# Reshaping a nanobody against TFB5

The starting design is a 122-residue nanobody that lays its CDR3 loop along a strand of TFB5, a subunit of the general transcription and DNA repair factor IIH from Dikarya.

Target sequence: MPKAQKGALLQCDPPQMAMVRKIDRESGHAYILEEIDDRTCLVKENKVEEIKAKVKELMDAAMGMDEDDNDDKDSDLD

Starting nanobody: QVQLVESGGGVVQAGGSLRLSCAASGSISSKDTLAWYRQAPGNVRRLVAAINVRDGSTNYEDSVRGRFTISRDNAENTVSLQMNSLKPEDTAIYYCNVFTPFGGLLFGNASWGQGTQVTVSS

Predicted complex (target, then binder):
């Protein structure tokens, strides 16, 4: 039985999941404990802040997030 | 550990309807996302439907879109799944979970509840 069920479930869109899996592979599997489906995986509890930061960093670099960054989320019109 | 109590399951004929309910024993924040998953015999647990508490936006697995409706009772700490036009392939144990946002990603509890059995007979 998996005795280390001390993770957190991570739910995200498939593009984000692909980045999460990439980060995990490049780190030598430091983050993901188990993949569940294409939108859900189990992440080590103490790595949540770290993977959040890395995913944001990769998304910014890959997408040229300048447009999303102008006036800090113009779409926050509430 | 937050307890989630699923209810409303049962045996129903193909083409029939059921309404599932999920009650959380803890507080649900306006930032949370409530979700239903299901696990068919011999299969992994899969996301079925999710609803964002704050803006009410919903997300559905393709196979249930148009047949299932996830909704939340604003006055109560509950979420419901209305299941219409049920098919034998919908037979599964249904589970709910609560996900809290962390910088655009959603994180939920790895501990599942007991679930509620839905059996659709042909």
């Amino acid at each position: 039985m998996p005795k280390a069920q001390k993770g957190a479930l991570l739910q995200c869109d498939p593009p984000q999941m692909a980045m999460v899996r990439k980060i995990d592979r490049e780190s030598g599997h430091a983050y993901i404990l188990e993949e569940i489906d294409d939108r859900t995986c189990l992440v080590k509890e103490n790595k949540v802040e770290e993977i959040k930061a890395k995913v944001k960093e990769l998304m910014d670099a890959a997408m040229g997030m300048d447009e999303d960054d102008n006036d800090d989320k113009d779409s926050d019109l509430d | 550990q937050v307890q989630l109590v699923e209810s409303g399951g049962g045996v129903v004929q193909a083409g029939g309807s059921l309404r599932l309910s999920c009650a959380a024993s803890g507080s649900i924040s306006s930032k949370d996302t409530l979700a239903w998953y299901r696990q068919a015999p011999g299969n992994v647990r899969r996301l079925v439907a999710a609803i964002n508490v704050r803006d009410g936006s919903t997300n559905y697995e393709d196979s249930v879109r148009g047949r299932f409706t996830i909704s939340r009772d604003n006055a109560e700490n509950t979420v419901s799944l209305q299941m219409n036009s049920l098919k034998p392939e919908d037979t599964a144990i249904y589970y709910c979970n609560v996900f809290t946002p962390f910088g655009g990603l959603l994180f939920g509890n790895a501990s599942w509840g007991q679930g509620t059995q839905v059996t659709v007979s042909s």

Numbering runs sequentially along each chain. The binder's L106 and G108 form backbone hydrogen bonds with target Q11 and L9, while its F102, L105 and F107 reach neighboring helices. Framework Y37, L47 and W112 also touch the target.

All structures here are computed, so every effect on binding is a prediction, not a measurement. Each mutant is built on and compared with the best design so far, the template. Swaps always name binder residues.

## F102→I, G103→A and L106→H

F102 rests on target K52, G103 has no steady contact, and L106 pairs with target Q11. True or false: these swaps boost predicted affinity?

Result: False; predicted affinity goes down. No reliable pose emerges, and the three swaps cannot be judged separately.

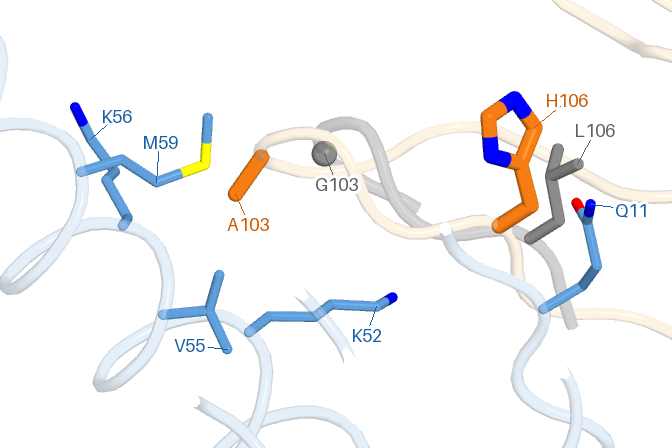
L106→H and G103→A near target Q11, K52 and K56, with old side chains gray, new ones orange and target residues blue. Only one of the repeated predictions is pictured each time, with dashes for its possible hydrogen bonds; the text follows the consensus of the predictions, so the two can differ.

## L106→V

L106 touches target Q11 through both backbone and side chain. How does valine compare?

Result: It probably underperforms the template, with no dependable pose. Valine offers the same backbone groups, so the side chain seems to matter, perhaps because a shorter one covers Q11 less well.

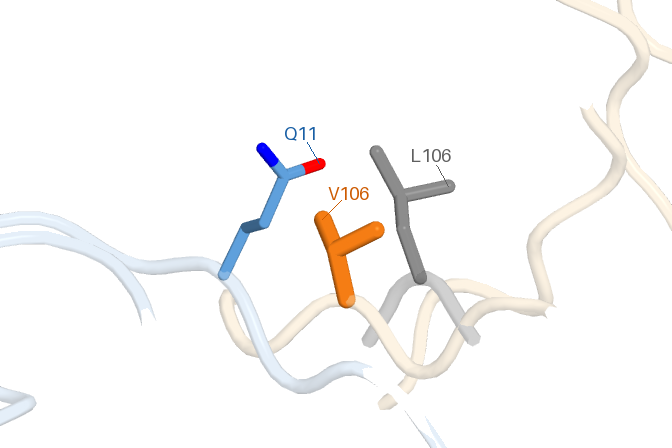
L106→V beside target Q11.

## F99→Y and F107→Y

F99 lies against target L9 and Q11, and F107 against L10 and V48. Does adding two hydroxyls leave affinity intact?

Result: No, predicted affinity drops, and the pose is uncertain. A hydroxyl may be costly among these largely nonpolar neighbors, though either swap could be responsible.

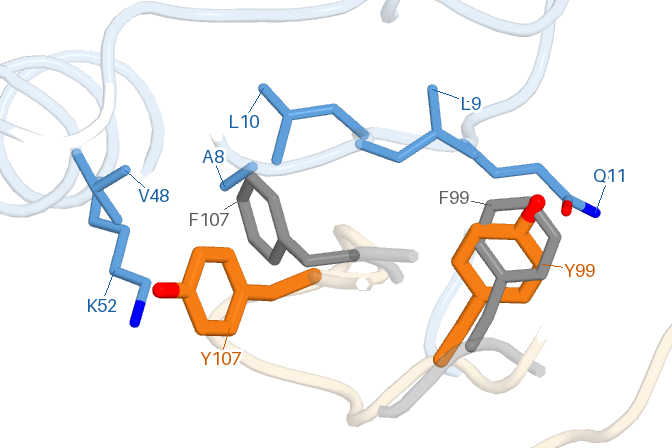
F107→Y and F99→Y near target L9, L10, Q11 and V48.

## F102→L, L106→E and G108→L

F102 contacts target K52, while L106 and G108 pair with the target strand. How does this mutant fare?

Result: It is predicted to fare worse and finds no settled pose. Losing a ring, adding a charge and filling out a glycine are all possible causes.

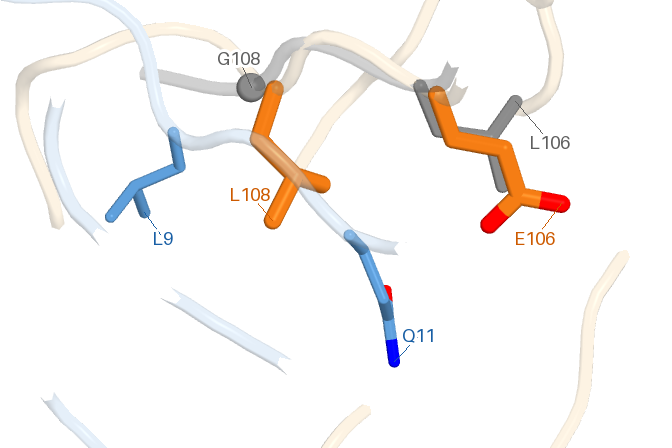
L106→E and G108→L beside target L9 and Q11.

## A35→T, F107→G and A110→D

A35 grazes target Q11, F107 covers L10 and V48, and A110 brushes Q5, G7, L9 and L42. Would dropping this mutant mean missing a better binder?

Result: No; predicted binding declines, with no convincing pose. Removing the F107 ring, which would uncover a hydrophobic patch, is the likeliest cause.

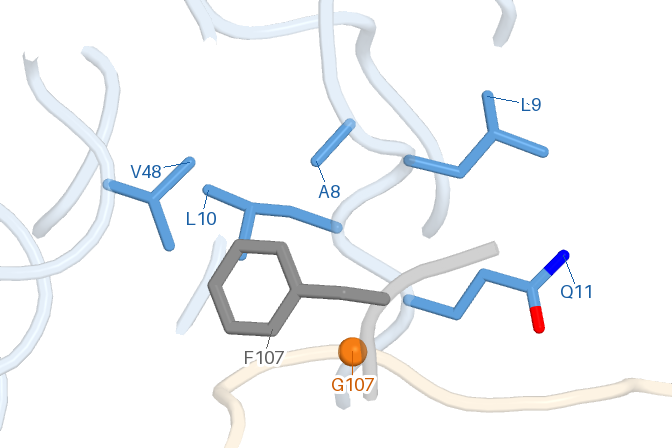
F107→G near target L10 and V48.

## L106→R and G108→I

These positions make the backbone bonds to target Q11 and L9. True or false: the swaps raise predicted affinity?

Result: True, predicted affinity goes up, and this becomes the template. Both backbone bonds survive, R106 lies along Q11, and I108 adds packing on L9 and Q11. Isoleucine suits strands and may steady the pairing, though neither swap is tested alone. As the pose shifts, binder G103 gains a backbone bond to target Q16, while Y37 leaves target T40 and F99 leaves L9.

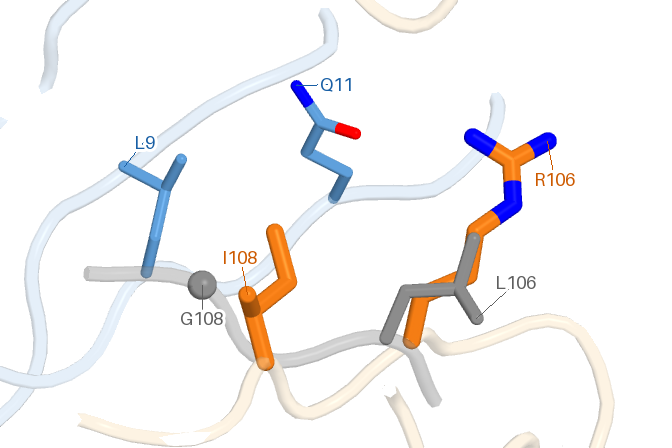
L106→R and G108→I beside target L9 and Q11.

## F102→V, G103→V and F107→N

F102 now touches target K52 and K56, G103 bonds to Q16, and F107 meets L10, V48 and K52. How does this mutant compare?

Result: It probably falls far below the template, and no trustworthy pose appears. Losing two aromatic rings plausibly strips away much of the loop's packing.

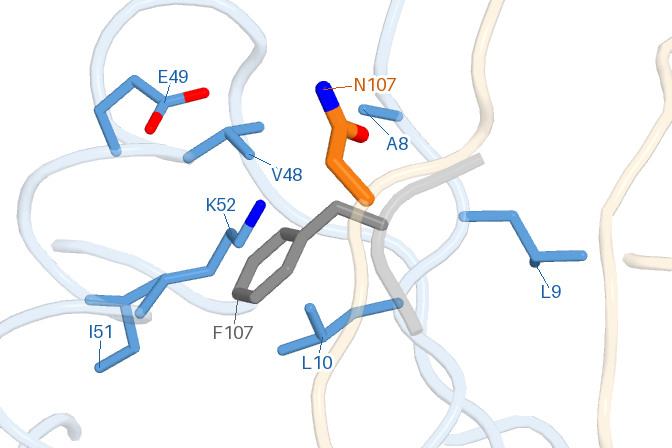
F107→N near target L10, V48 and K52.

## S57→R and G103→Y

S57, in CDR2, has no steady contact, and the G103 backbone bonds to target Q16. Does affinity stay unchanged?

Result: No, predicted affinity increases, and both swaps carry forward. In a shifted pose, Y103 packs against target K56 and M59 and hydrogen-bonds to D60. R57 finds no partner, so the ring's reach onto the helix is the likelier explanation.

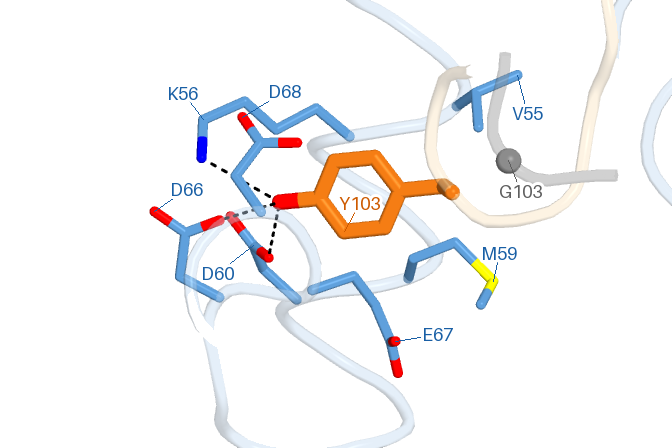
G103→Y near target K56, M59 and D60.

## D55→F, N59→L and F99→K

None of these residues steadily touches the target in the template. How does the mutant fare?

Result: It is predicted to fare worse. K99 bonds to target Q11, both K99 and L59 contact D76, and F55 grazes D71. The pose moves, and binder W112 leaves target L9. The contacts do not clearly explain the decline.

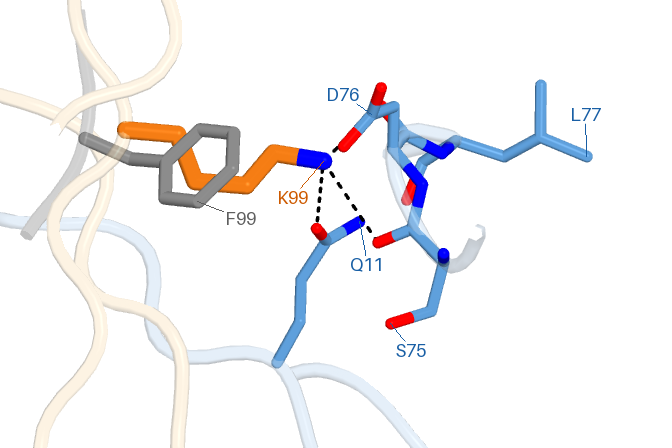
F99→K near target Q11 and D76.

## N52→Y, R106→S and F107→E

Binder N52 has no steady contact, R106 bonds to and packs against target Q11, and F107 nestles among L10, V48, I51 and K52. Would skipping this mutant forfeit a better binder?

Result: No; predicted binding declines steeply, leaving no reliable pose. Glutamate probably suits that greasy pocket poorly, and serine gives up arginine's reach.

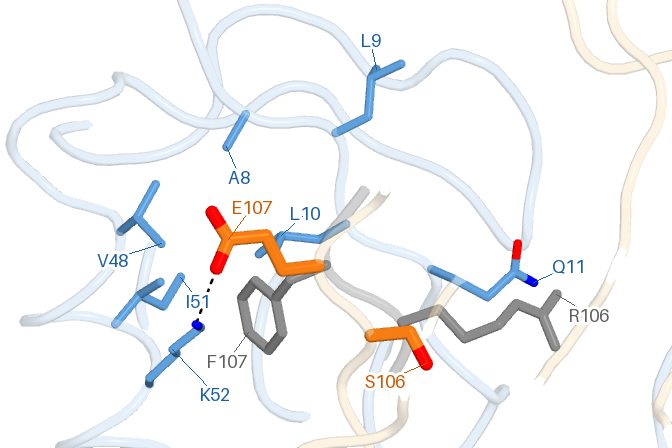
F107→E and R106→S near target L10, Q11, V48 and I51.

## T100→E

T100, in CDR3, has no lasting target contact. True or false: glutamate improves predicted affinity?

Result: True, predicted affinity rises, and E100 joins the template. It forms a salt bridge with target K52. With only one swap, this charge pairing is a well-supported explanation.

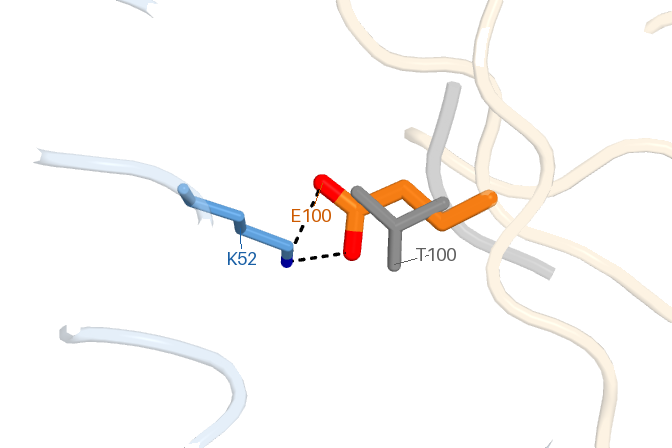
T100→E beside target K52.

## N59→V, G104→A and F107→R

N59 has no steady contact, G104 skims target C12 and Q16, and F107 fills its pocket by L10. How does this mutant compare?

Result: It probably underperforms by a wide margin, with no secure pose. The pocket seems no friendlier to positive charge than to negative, although the other swaps may contribute.

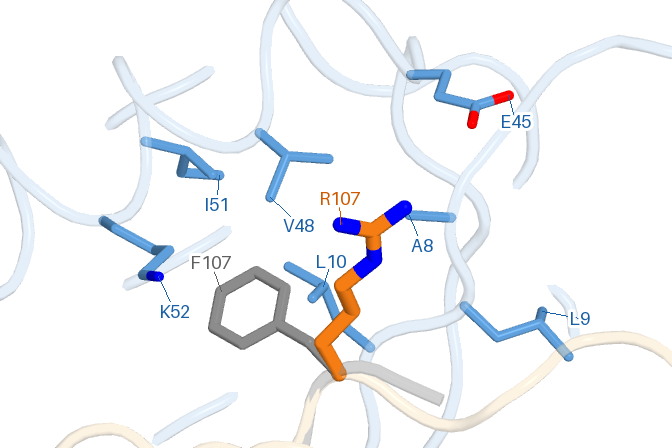
F107→R near target L10, V48, I51 and K52.

## R57→N, N59→D and F102→Y

R57 and N59 lack steady contacts, while F102 lies on target K52, V55 and K56. Is affinity preserved?

Result: Yes, predicted affinity is about the same, and the template stays. Despite a pose shift, Y102 keeps the same partners, and N57 and D59 find none. This ring site appears to have room for a hydroxyl.

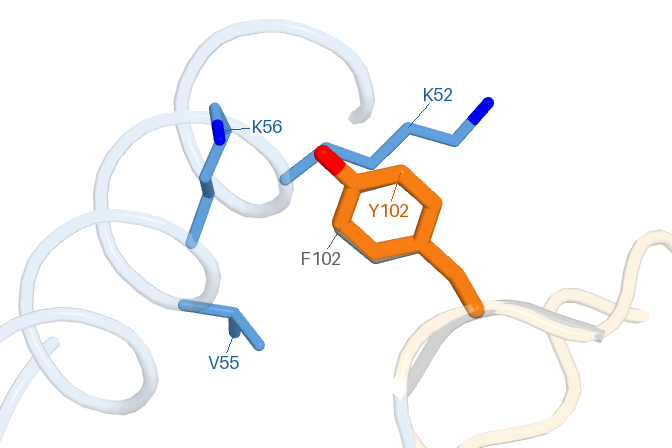
F102→Y against target K52, V55 and K56.

## E100→Q and L105→F

E100 pairs with target K52, and L105 sits among L10, C12, Q16 and V55. How does this mutant fare?

Result: It is expected to fare worse. The pose shifts, Q100 keeps only a hydrogen bond to K52, and F105 additionally reaches V20. Losing the salt bridge may be the cost, or the larger ring may crowd its site.

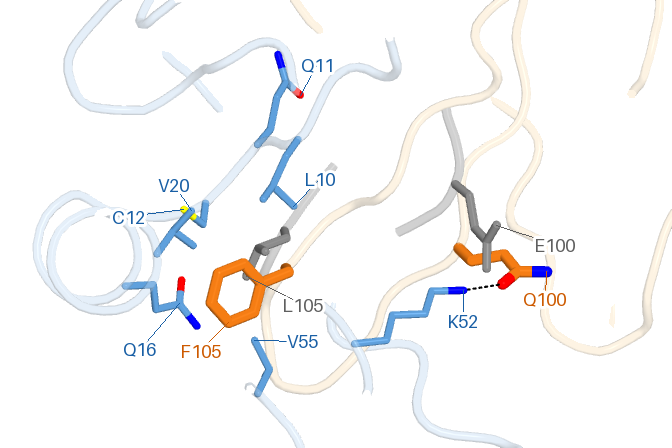
L105→F and E100→Q near target L10, Q16, V20 and K52.

## D32→Y, N52→S and F99→Y

These positions, one in each CDR, have no steady target contact. Would leaving this mutant out mean missing a better binder?

Result: Yes; it is predicted to bind better and becomes the template. The new residues make no steady contacts either. Binder A110 gains packing on target A8, but R106 loses a hydrogen bond to Q11, and like charges draw close: binder K31 to target K52, and binder E100 to target E49. The contacts leave this gain unexplained.

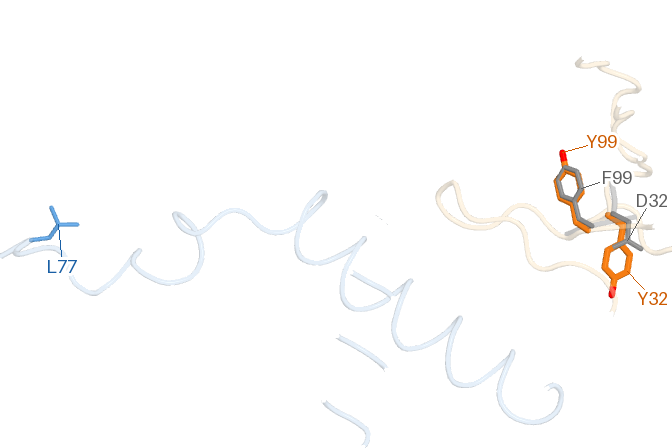
F99→Y and D32→Y, with target L77.

## F102→E, Y103→F and L105→R

F102 covers target K52, V55 and K56. Y103 touches V55, K56 and M59 and bonds to D60, while L105 meets L10, C12, Q16 and V55. True or false: these swaps strengthen predicted binding?

Result: False; predicted affinity falls sharply, and no dependable pose remains. Two charges replace hydrophobic side chains around V55, probably a greater cost than the lost hydroxyl.

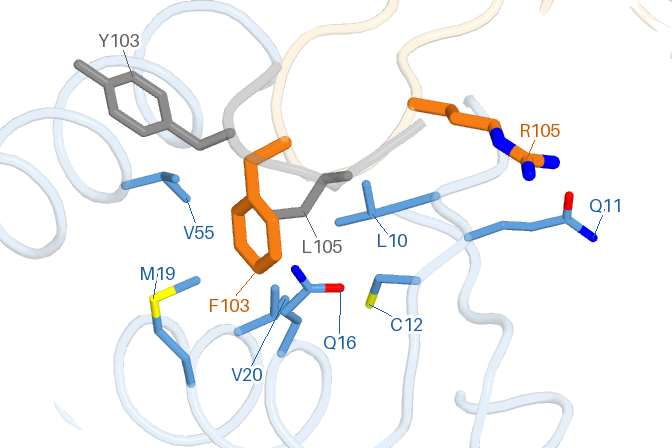
Y103→F and L105→R laid onto the template's pose, near target L10, Q16 and V55.

## V53→I, Y103→W and L105→I

V53 has no steady contact, Y103 spans target V55, K56, M59 and D60, and L105 occupies the site by L10 and C12. How does this mutant compare?

Result: It probably outperforms the template, and it takes over. I105 keeps leucine's partners, and I53 has none. W103 packs on V55, M59, D69 and D71 and forms a backbone bond with D71. Binder R54 gains a salt bridge to target D72, R57 touches L77, and N59 bonds to the D76 backbone, while W112 leaves L9. Engaging the target's acidic tail may explain the gain, though no swap is isolated.

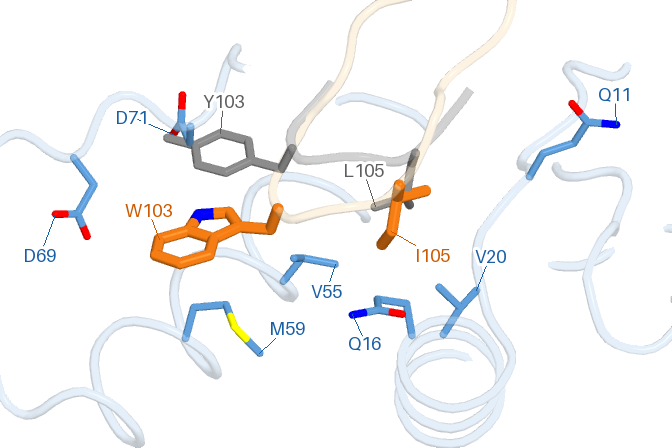
Y103→W and L105→I near target Q16, V55, M59, D69 and D71.

## What TFB5 asks of a binder

That last mutant is the best overall, predicted to bind far better than the start, with a confidently modeled interface.

Final nanobody: QVQLVESGGGVVQAGGSLRLSCAASGSISSKYTLAWYRQAPGNVRRLVAAISIRDGRTNYEDSVRGRFTISRDNAENTVSLQMNSLKPEDTAIYYCNVYEPFWGIRFINASWGQGTQVTVSS

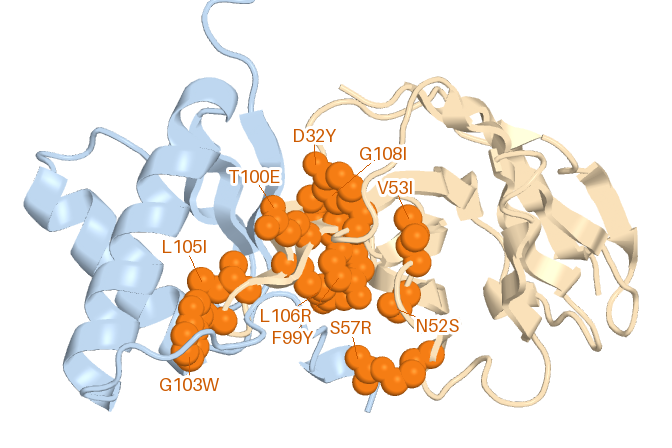
The final complex, with the target pale blue, the binder pale orange and side chains that differ from the start as orange spheres.

The predictions favor a CDR3 that pairs its backbone with target L9 and Q11, using a long side chain at 106 and isoleucine at 108. Beside that strand, they favor hydrophobic packing: phenylalanine at 107 against target L10, V48 and I51, leucine or isoleucine at 105, an aromatic ring at 102, and a large one at 103 against V55 and M59.

Charges fit best around this core. Binder E100 pairs with target K52, and in the final model R54 and R106 pair with D72 and D76, while Y99 bonds to D74. These tail contacts deserve caution, since such acidic stretches are often flexible.

The predictions argue against shortening residue 106, putting charges at 102 or 105, and replacing F107. Only the first is tested alone, but every mutant that changes F107 loses its modeled pose.